Side-chain replacements in a minibinder against a Rhizobium phosphohydrolase

The target is a metal-dependent phosphohydrolase from an unclassified Rhizobium.

Target sequence: MSDHSEISAAEASELELARTIALQAHLGQSDKAGHPYIEHCERVASRVQDTKEKTVAFLHDLLEKCHGWDIDRLRQLGFSNDVVDAVDALTRRRGEADDQFVIRAIANKLACPVKVADLEDNLRQANASGSDAGKYKRGLEVAAMVHADPDFRRLT

Starting binder sequence: SDEEEKEELRKMFLKLFELLDEDPDAAAAQFKKIFKFIRKFAKRAKSKKSKKTIKKYRKFLKNLAKLFLEENPEYAEELEEELEEAEEEEQ

This is the structural model for those sequences.
Amino acid sequence: MSDHSEISAAEASELELARTIALQAHLGQSDKAGHPYIEHCERVASRVQDTKEKTVAFLHDLLEKCHGWDIDRLRQLGFSNDVVDAVDALTRRRGEADDQFVIRAIANKLACPVKVADLEDNLRQANASGSDAGKYKRGLEVAAMVHADPDFRRLT
Amino acid sequence: SDEEEKEELRKMFLKLFELLDEDPDAAAAQFKKIFKFIRKFAKRAKSKKSKKTIKKYRKFLKNLAKLFLEENPEYAEELEEELEEAEEEEQ
Repeated sequence: MSDHSEISAAEASELELARTIALQAHLGQSDKAGHPYIEHCERVASRVQDTKEKTVAFLHDLLEKCHGWDIDRLRQLGFSNDVVDAVDALTRRRGEADDQFVIRAIANKLACPVKVADLEDNLRQANASGSDAGKYKRGLEVAAMVHADPDFRRLT
Repeated sequence: SDEEEKEELRKMFLKLFELLDEDPDAAAAQFKKIFKFIRKFAKRAKSKKSKKTIKKYRKFLKNLAKLFLEENPEYAEELEEELEEAEEEEQ
């Protein structure tokens, strides 16, 4: 049985590494409202509770939006398997419908609260900028359905 | 069986998700097919568990259709009867 203090220290180090990577990798990128992309990552991280959830939140768009990043690189840097699997679950697959992506992300225990937080932040950004909020509203409806009937996720 | 009906319903939602951003005409038709399937399943279902599941799917479909119509108001007349029936069934 691992020492709980050692696990907590490792998780804190993992979070600091994720924050540093996200800051550098998203440098020069903007969100839909024109703000630095790292601020979106920070808002998503602030909406989740666990240290590992915050780590995933900082990394959640890394593979999709940043050149030179993949699953193997995250493993080489020492991120835990559950963090890497959650980031993978939050990375859109080619040809995947928006709603199927939500279902897959919600099915991963660590990715689930991060995906909900991401949808909520994007909805608020869309409302504030007057842009189309429809896919975020639909994504939240899908997430609510998966919570109400876990068998629903067997669609995939 | 109720399990076969549930599996078919889930497949119909999968098809709807594929259509929602790609083909609004087909998506509207698919909404109608799912509303009709839910009504038939509701008449056939015997267990209390299946009836509760049907209520969840009906509410979910209604909410999705309303969101679809926000972006695609030209389909409102086509889906109006289905939405009215779903609202009455929730009452």

All structures and binding effects described here are computed predictions, not laboratory measurements.

1. F17L, in the binder's first helix, is predicted to be beneficial. The phenylalanine lies against target D99, I103 and F152, whereas leucine keeps D99 and reaches V142. Binder L14 now meets target F152, and binder R10 gains salt bridges to target D149 and D151. The smaller side chain may let the helix settle differently. This variant becomes the parent sequence.

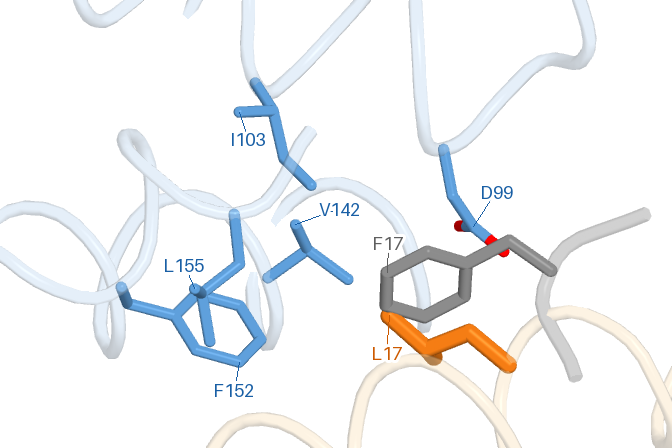
F17L beside target D99, I103, V142 and F152, with the old side chain gray, the new one orange and target residues blue. The close-ups each come from a single predicted structure, whose polar contacts are dashed; the description keeps to bonds found in a majority of the models.

2. With R10K, L14W, L20I and L67N, the modelled interface deteriorates. Lysine keeps the salt bridge to target D151 but loses D149, tryptophan reaches target I103, and asparagine gives up leucine's contact with target R138, which binder position 20 still touches. New salt bridges from binder K6 apparently do not offset the losses, though no single replacement can be blamed. The parent sequence stays.

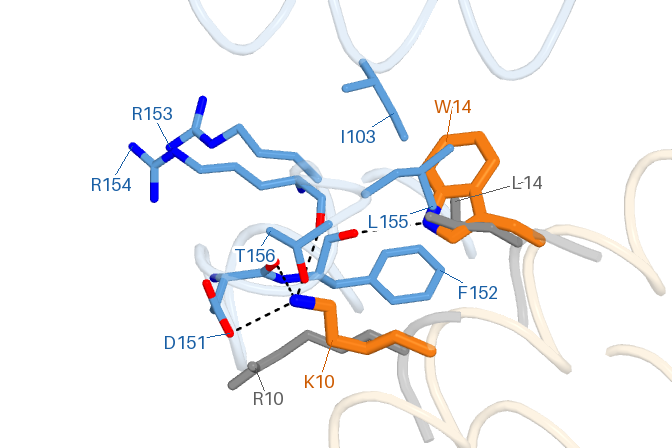
R10K and L14W near target I103, D151, F152, R154 and L155.

3. T53L and K56A, both in the third helix, make the binder more likely to bind, by the model. Threonine has no steady partner, but leucine rests against target D149. Alanine only grazes target A148, where the lysine made fuller contact. Added packing at position 53 is a plausible cause, although the replacements are not separated. Both are carried forward.

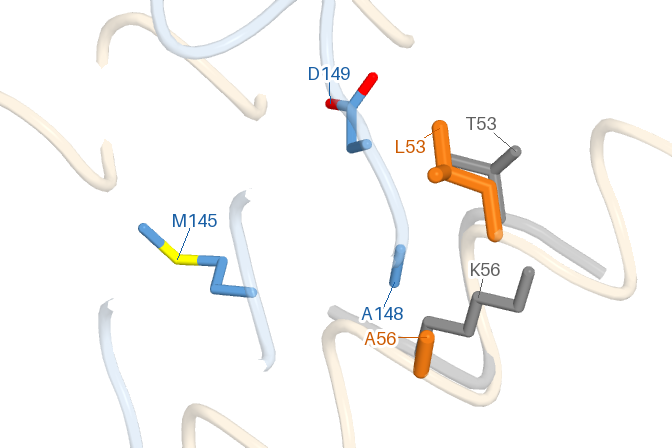
T53L and K56A with target M145, A148 and D149.

4. The variant carrying E7Q and L17N is predicted to bind much more weakly. Glutamine loses the salt bridge to target R154. Asparagine hydrogen-bonds to target R138 but abandons D99 and F152, and binder L14 also leaves that ring. A polar amide probably suits this greasy patch poorly, though the lost charge pair may matter too. Neither replacement is kept.

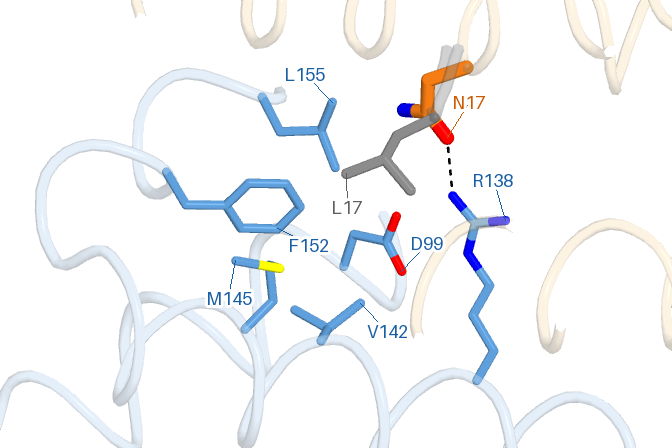
L17N among target D99, R138, V142 and F152.

5. Combining F13V, E22T, R44K and L67I improves the modelled interface. Binder position 13 switches from target M145 to F152, and isoleucine keeps target K137 while releasing R138. Binder F60 picks up target V142, and binder L64 picks up target R138. Positions 22 and 44 of the binder make no steady target contact before or after, so rearranged hydrophobic packing seems the likelier explanation. All four enter the parent sequence.

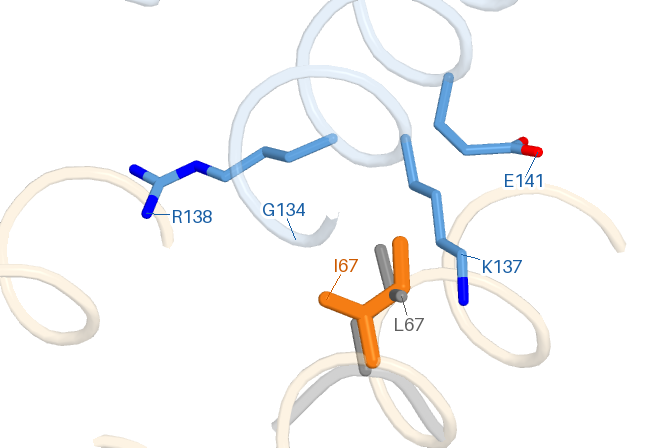
L67I alongside target G134, K137, R138 and E141.

6. D21Y, L53Y, I67N and E71G together are predicted to be strongly deleterious. In the parent sequence, D21 forms a salt bridge with target R138, while L53 and I67 touch target D149 and K137, and E71 sits near target D132. The model cannot place the variant reliably, so there are no new contacts to explain the result. The set is dropped.

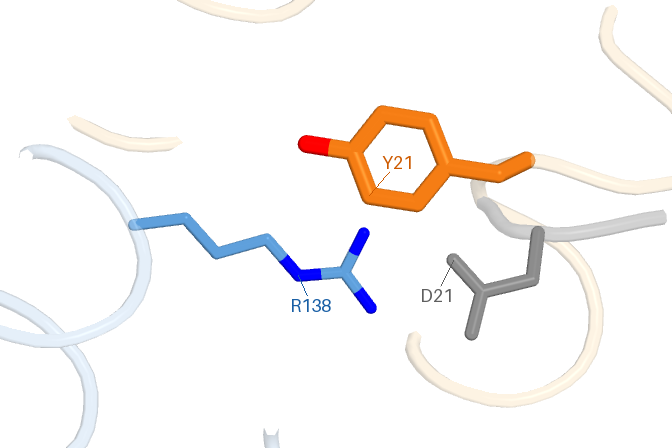
D21Y near target R138, with the variant laid onto the parent's pose.

7. L14M, L53N, N63K and I67E leave the binder far less likely to bind, by the model. Methionine adds contact with target I103, but the third helix loses much of its hold. Asparagine no longer reaches target D149, lysine lacks the hydrogen bond to target E141, and glutamate only brushes target K137, which also loses its salt bridge to binder E70. These losses probably outweigh the gain, and the parent sequence stands.

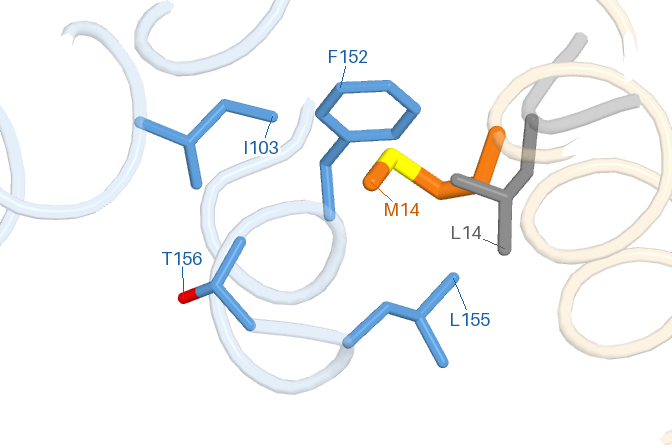
L14M with target I103, F152, L155 and T156.

8. With L53Q alone, the binder is predicted to bind more weakly. Glutamine still touches target D149 and adds a hydrogen bond to the backbone of target A148. Farther away, however, binder E7 loses target R154 and binder L17 loses target F152. The new bond may come at the price of a shifted first helix. Leucine is retained.

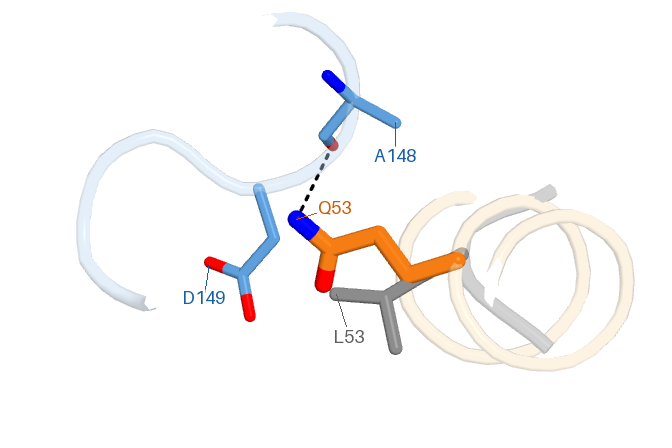
L53Q next to target A148 and D149.

9. Under K11E, V13I, F60Q and L64M, the modelled interface deteriorates sharply. Glutamine loses the phenylalanine's contacts with target E141 and V142, while methionine spreads onto target E141 and M145. Isoleucine still meets target F152, and binder position 11 had little contact to lose. A polar group against target M145 could be costly, as could added negative charge near an acidic surface, but neither cause is isolated. Nothing is carried forward.

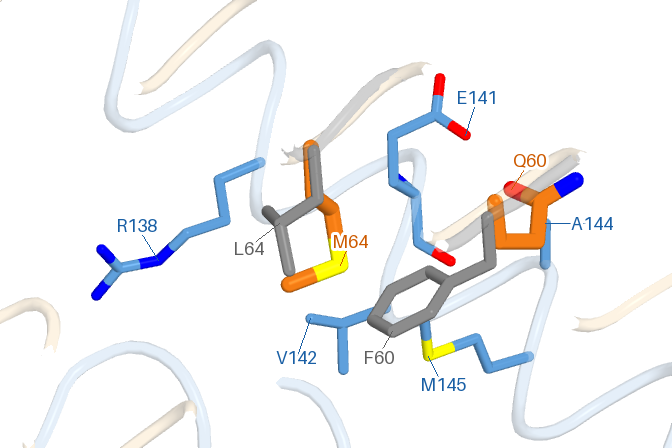
F60Q and L64M facing target R138, E141, V142, A144 and M145.

10. The combination of R10I, L14K, L17M and I67E is predicted to be highly deleterious. Isoleucine cannot reproduce the arginine's salt bridges to target D149 and D151, and binder positions 10, 14 and 17 all let go of target F152. The new glutamate pairs with target K137 but also approaches the like-charged D132. Uncovering F152 and losing the arginine plausibly both contribute. The parent sequence is unchanged.

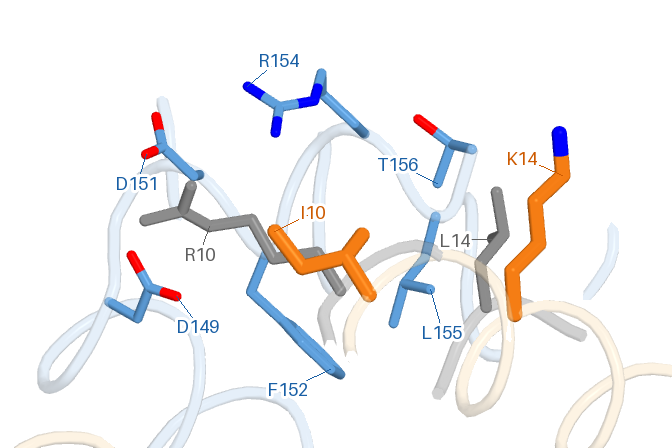
R10I and L14K around target D149, D151, F152 and L155.

11. R10N with L20A gives a variant expected to bind far more weakly. Asparagine retains only target L155 from the arginine's network, and alanine scarcely reaches target R138, where leucine rested. Binder L14 and L17 both leave target F152. Binder K6 takes up salt bridges to target D149 and D151, suggesting that pairing those charges is not enough. The variant is set aside.

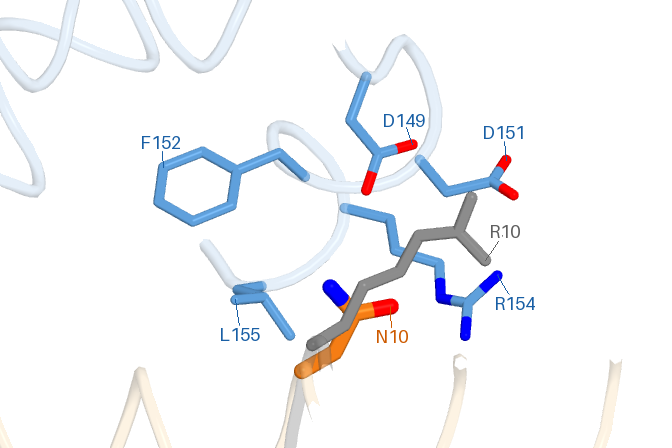
R10N with target D149, D151, F152, R154 and L155.

12. R10K, M12L, V13F and I54V make binding much less likely, by the model. In the parent sequence, R10 and V13 both touch target F152, while M12 and I54 have no steady target partner. No dependable bound arrangement emerges for the variant, so contacts cannot identify the cause. None of these is adopted.

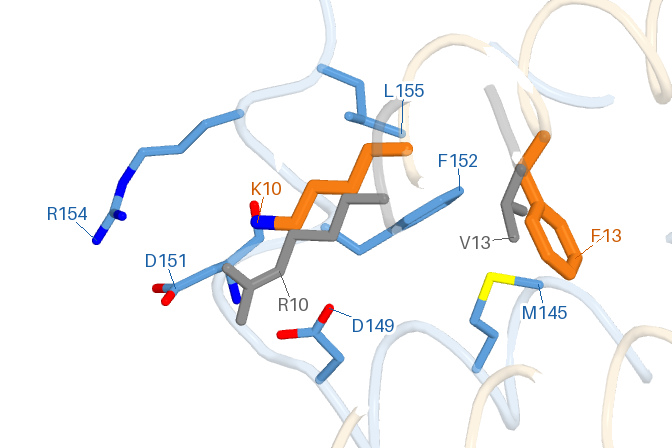
R10K and V13F near target M145, D149, D151 and F152.

13. R10W on its own is predicted to be strongly deleterious. Tryptophan hydrogen-bonds to target D149 and lies against D151 and L155, but it has no charge for salt bridges. Target F152 loses binder positions 10, 14 and 17 and instead meets binder Y57 and F60. Bulk and a hydrogen bond appear to be poor substitutes for arginine, which stays.

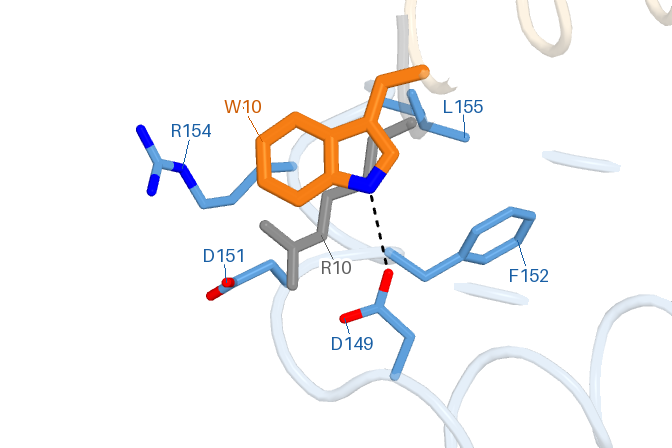
R10W beside target D149, D151, F152 and L155.

14. F60V is predicted to be about neutral. Valine keeps target E141 and M145 but loses V142, while binder V13 gains target M145 and binder L64 gains target E141. Neighbouring side chains seem to compensate, so an aromatic ring looks dispensable here. With no clear gain, the parent sequence keeps F60.

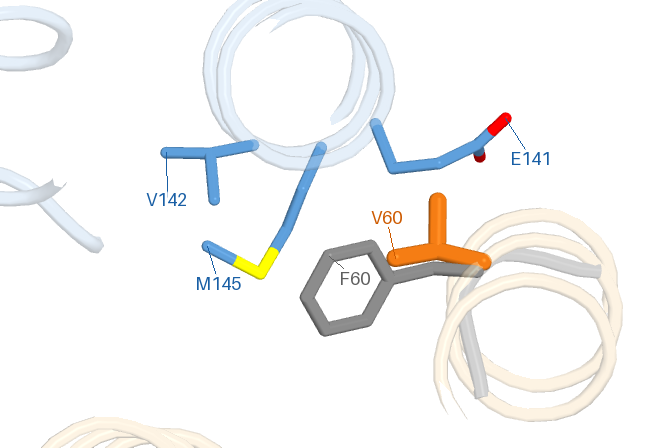
F60V against target E141, V142 and M145.

15. With R10K alone, the modelled interface deteriorates greatly. Lysine preserves the charge, yet makes only a hydrogen bond to the backbone of target D151 in place of the arginine's salt bridges and packing. Binder E7 loses target R154, and binder L14 and L17 lose target F152. Arginine's broad, flat guanidinium group probably spans target D149 and D151 as lysine cannot. Variant 2 suffers less with the same replacement, but has a different parent and other changes. R10 is retained.

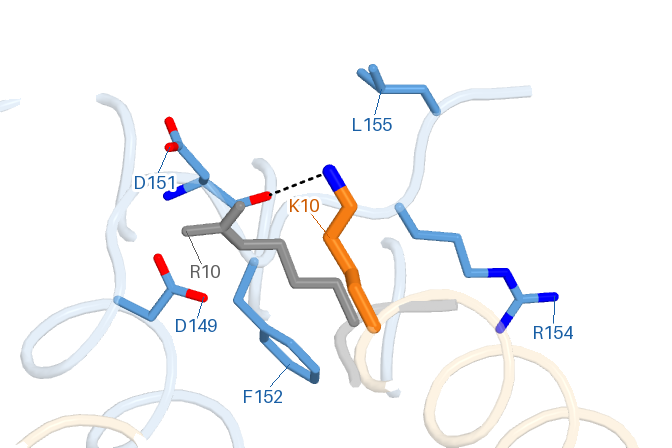
R10K among target D149, D151, F152, R154 and L155.

The best design is variant 5, which carries F13V, F17L, E22T, R44K, T53L, K56A and L67I. Its interface is modelled with confidence, and it is predicted to be far more likely to bind than the starting design.

Final binder sequence: SDEEEKEELRKMVLKLLELLDTDPDAAAAQFKKIFKFIRKFAKKAKSKKSKKLIKAYRKFLKNLAKIFLEENPEYAEELEEELEEAEEEEQ

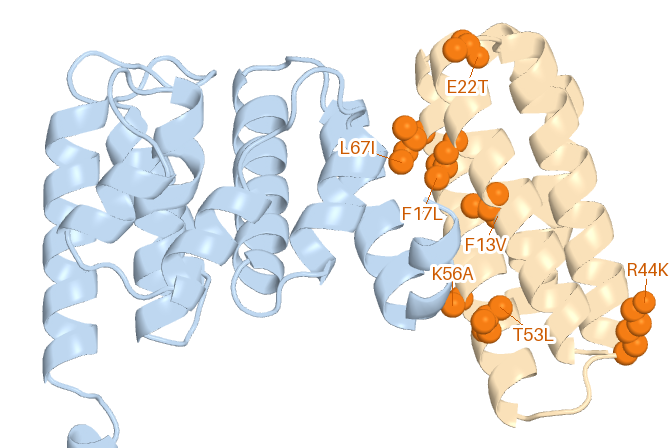
The whole final complex, with the target pale blue, the binder pale orange and side chains that differ from the start as orange spheres.

On the binder's first helix, the predictions most clearly favor arginine at position 10, paired with target D149 and D151. Beside it, they favor modest aliphatic side chains at 13, 14 and 17 around target F152. The best design also keeps binder E7 paired with target R154, and binder L20 and D21 against target R138, although none of these is varied alone.

On the third helix, the predictions prefer leucine to glutamine at 53 and accept either phenylalanine or valine at 60, against target M145. Binder N63 hydrogen-bonds to target E141, binder L64 covers target R138, and binder I67 and E70 engage target K137.

The model argues against replacing binder R10, even with lysine, and against changes that pull binder L14 and L17 off target F152. Variants that introduce polar or charged side chains at binder positions 14, 17, 53, 60 or 67 are all predicted to fare worse, though only at 53 is that effect isolated.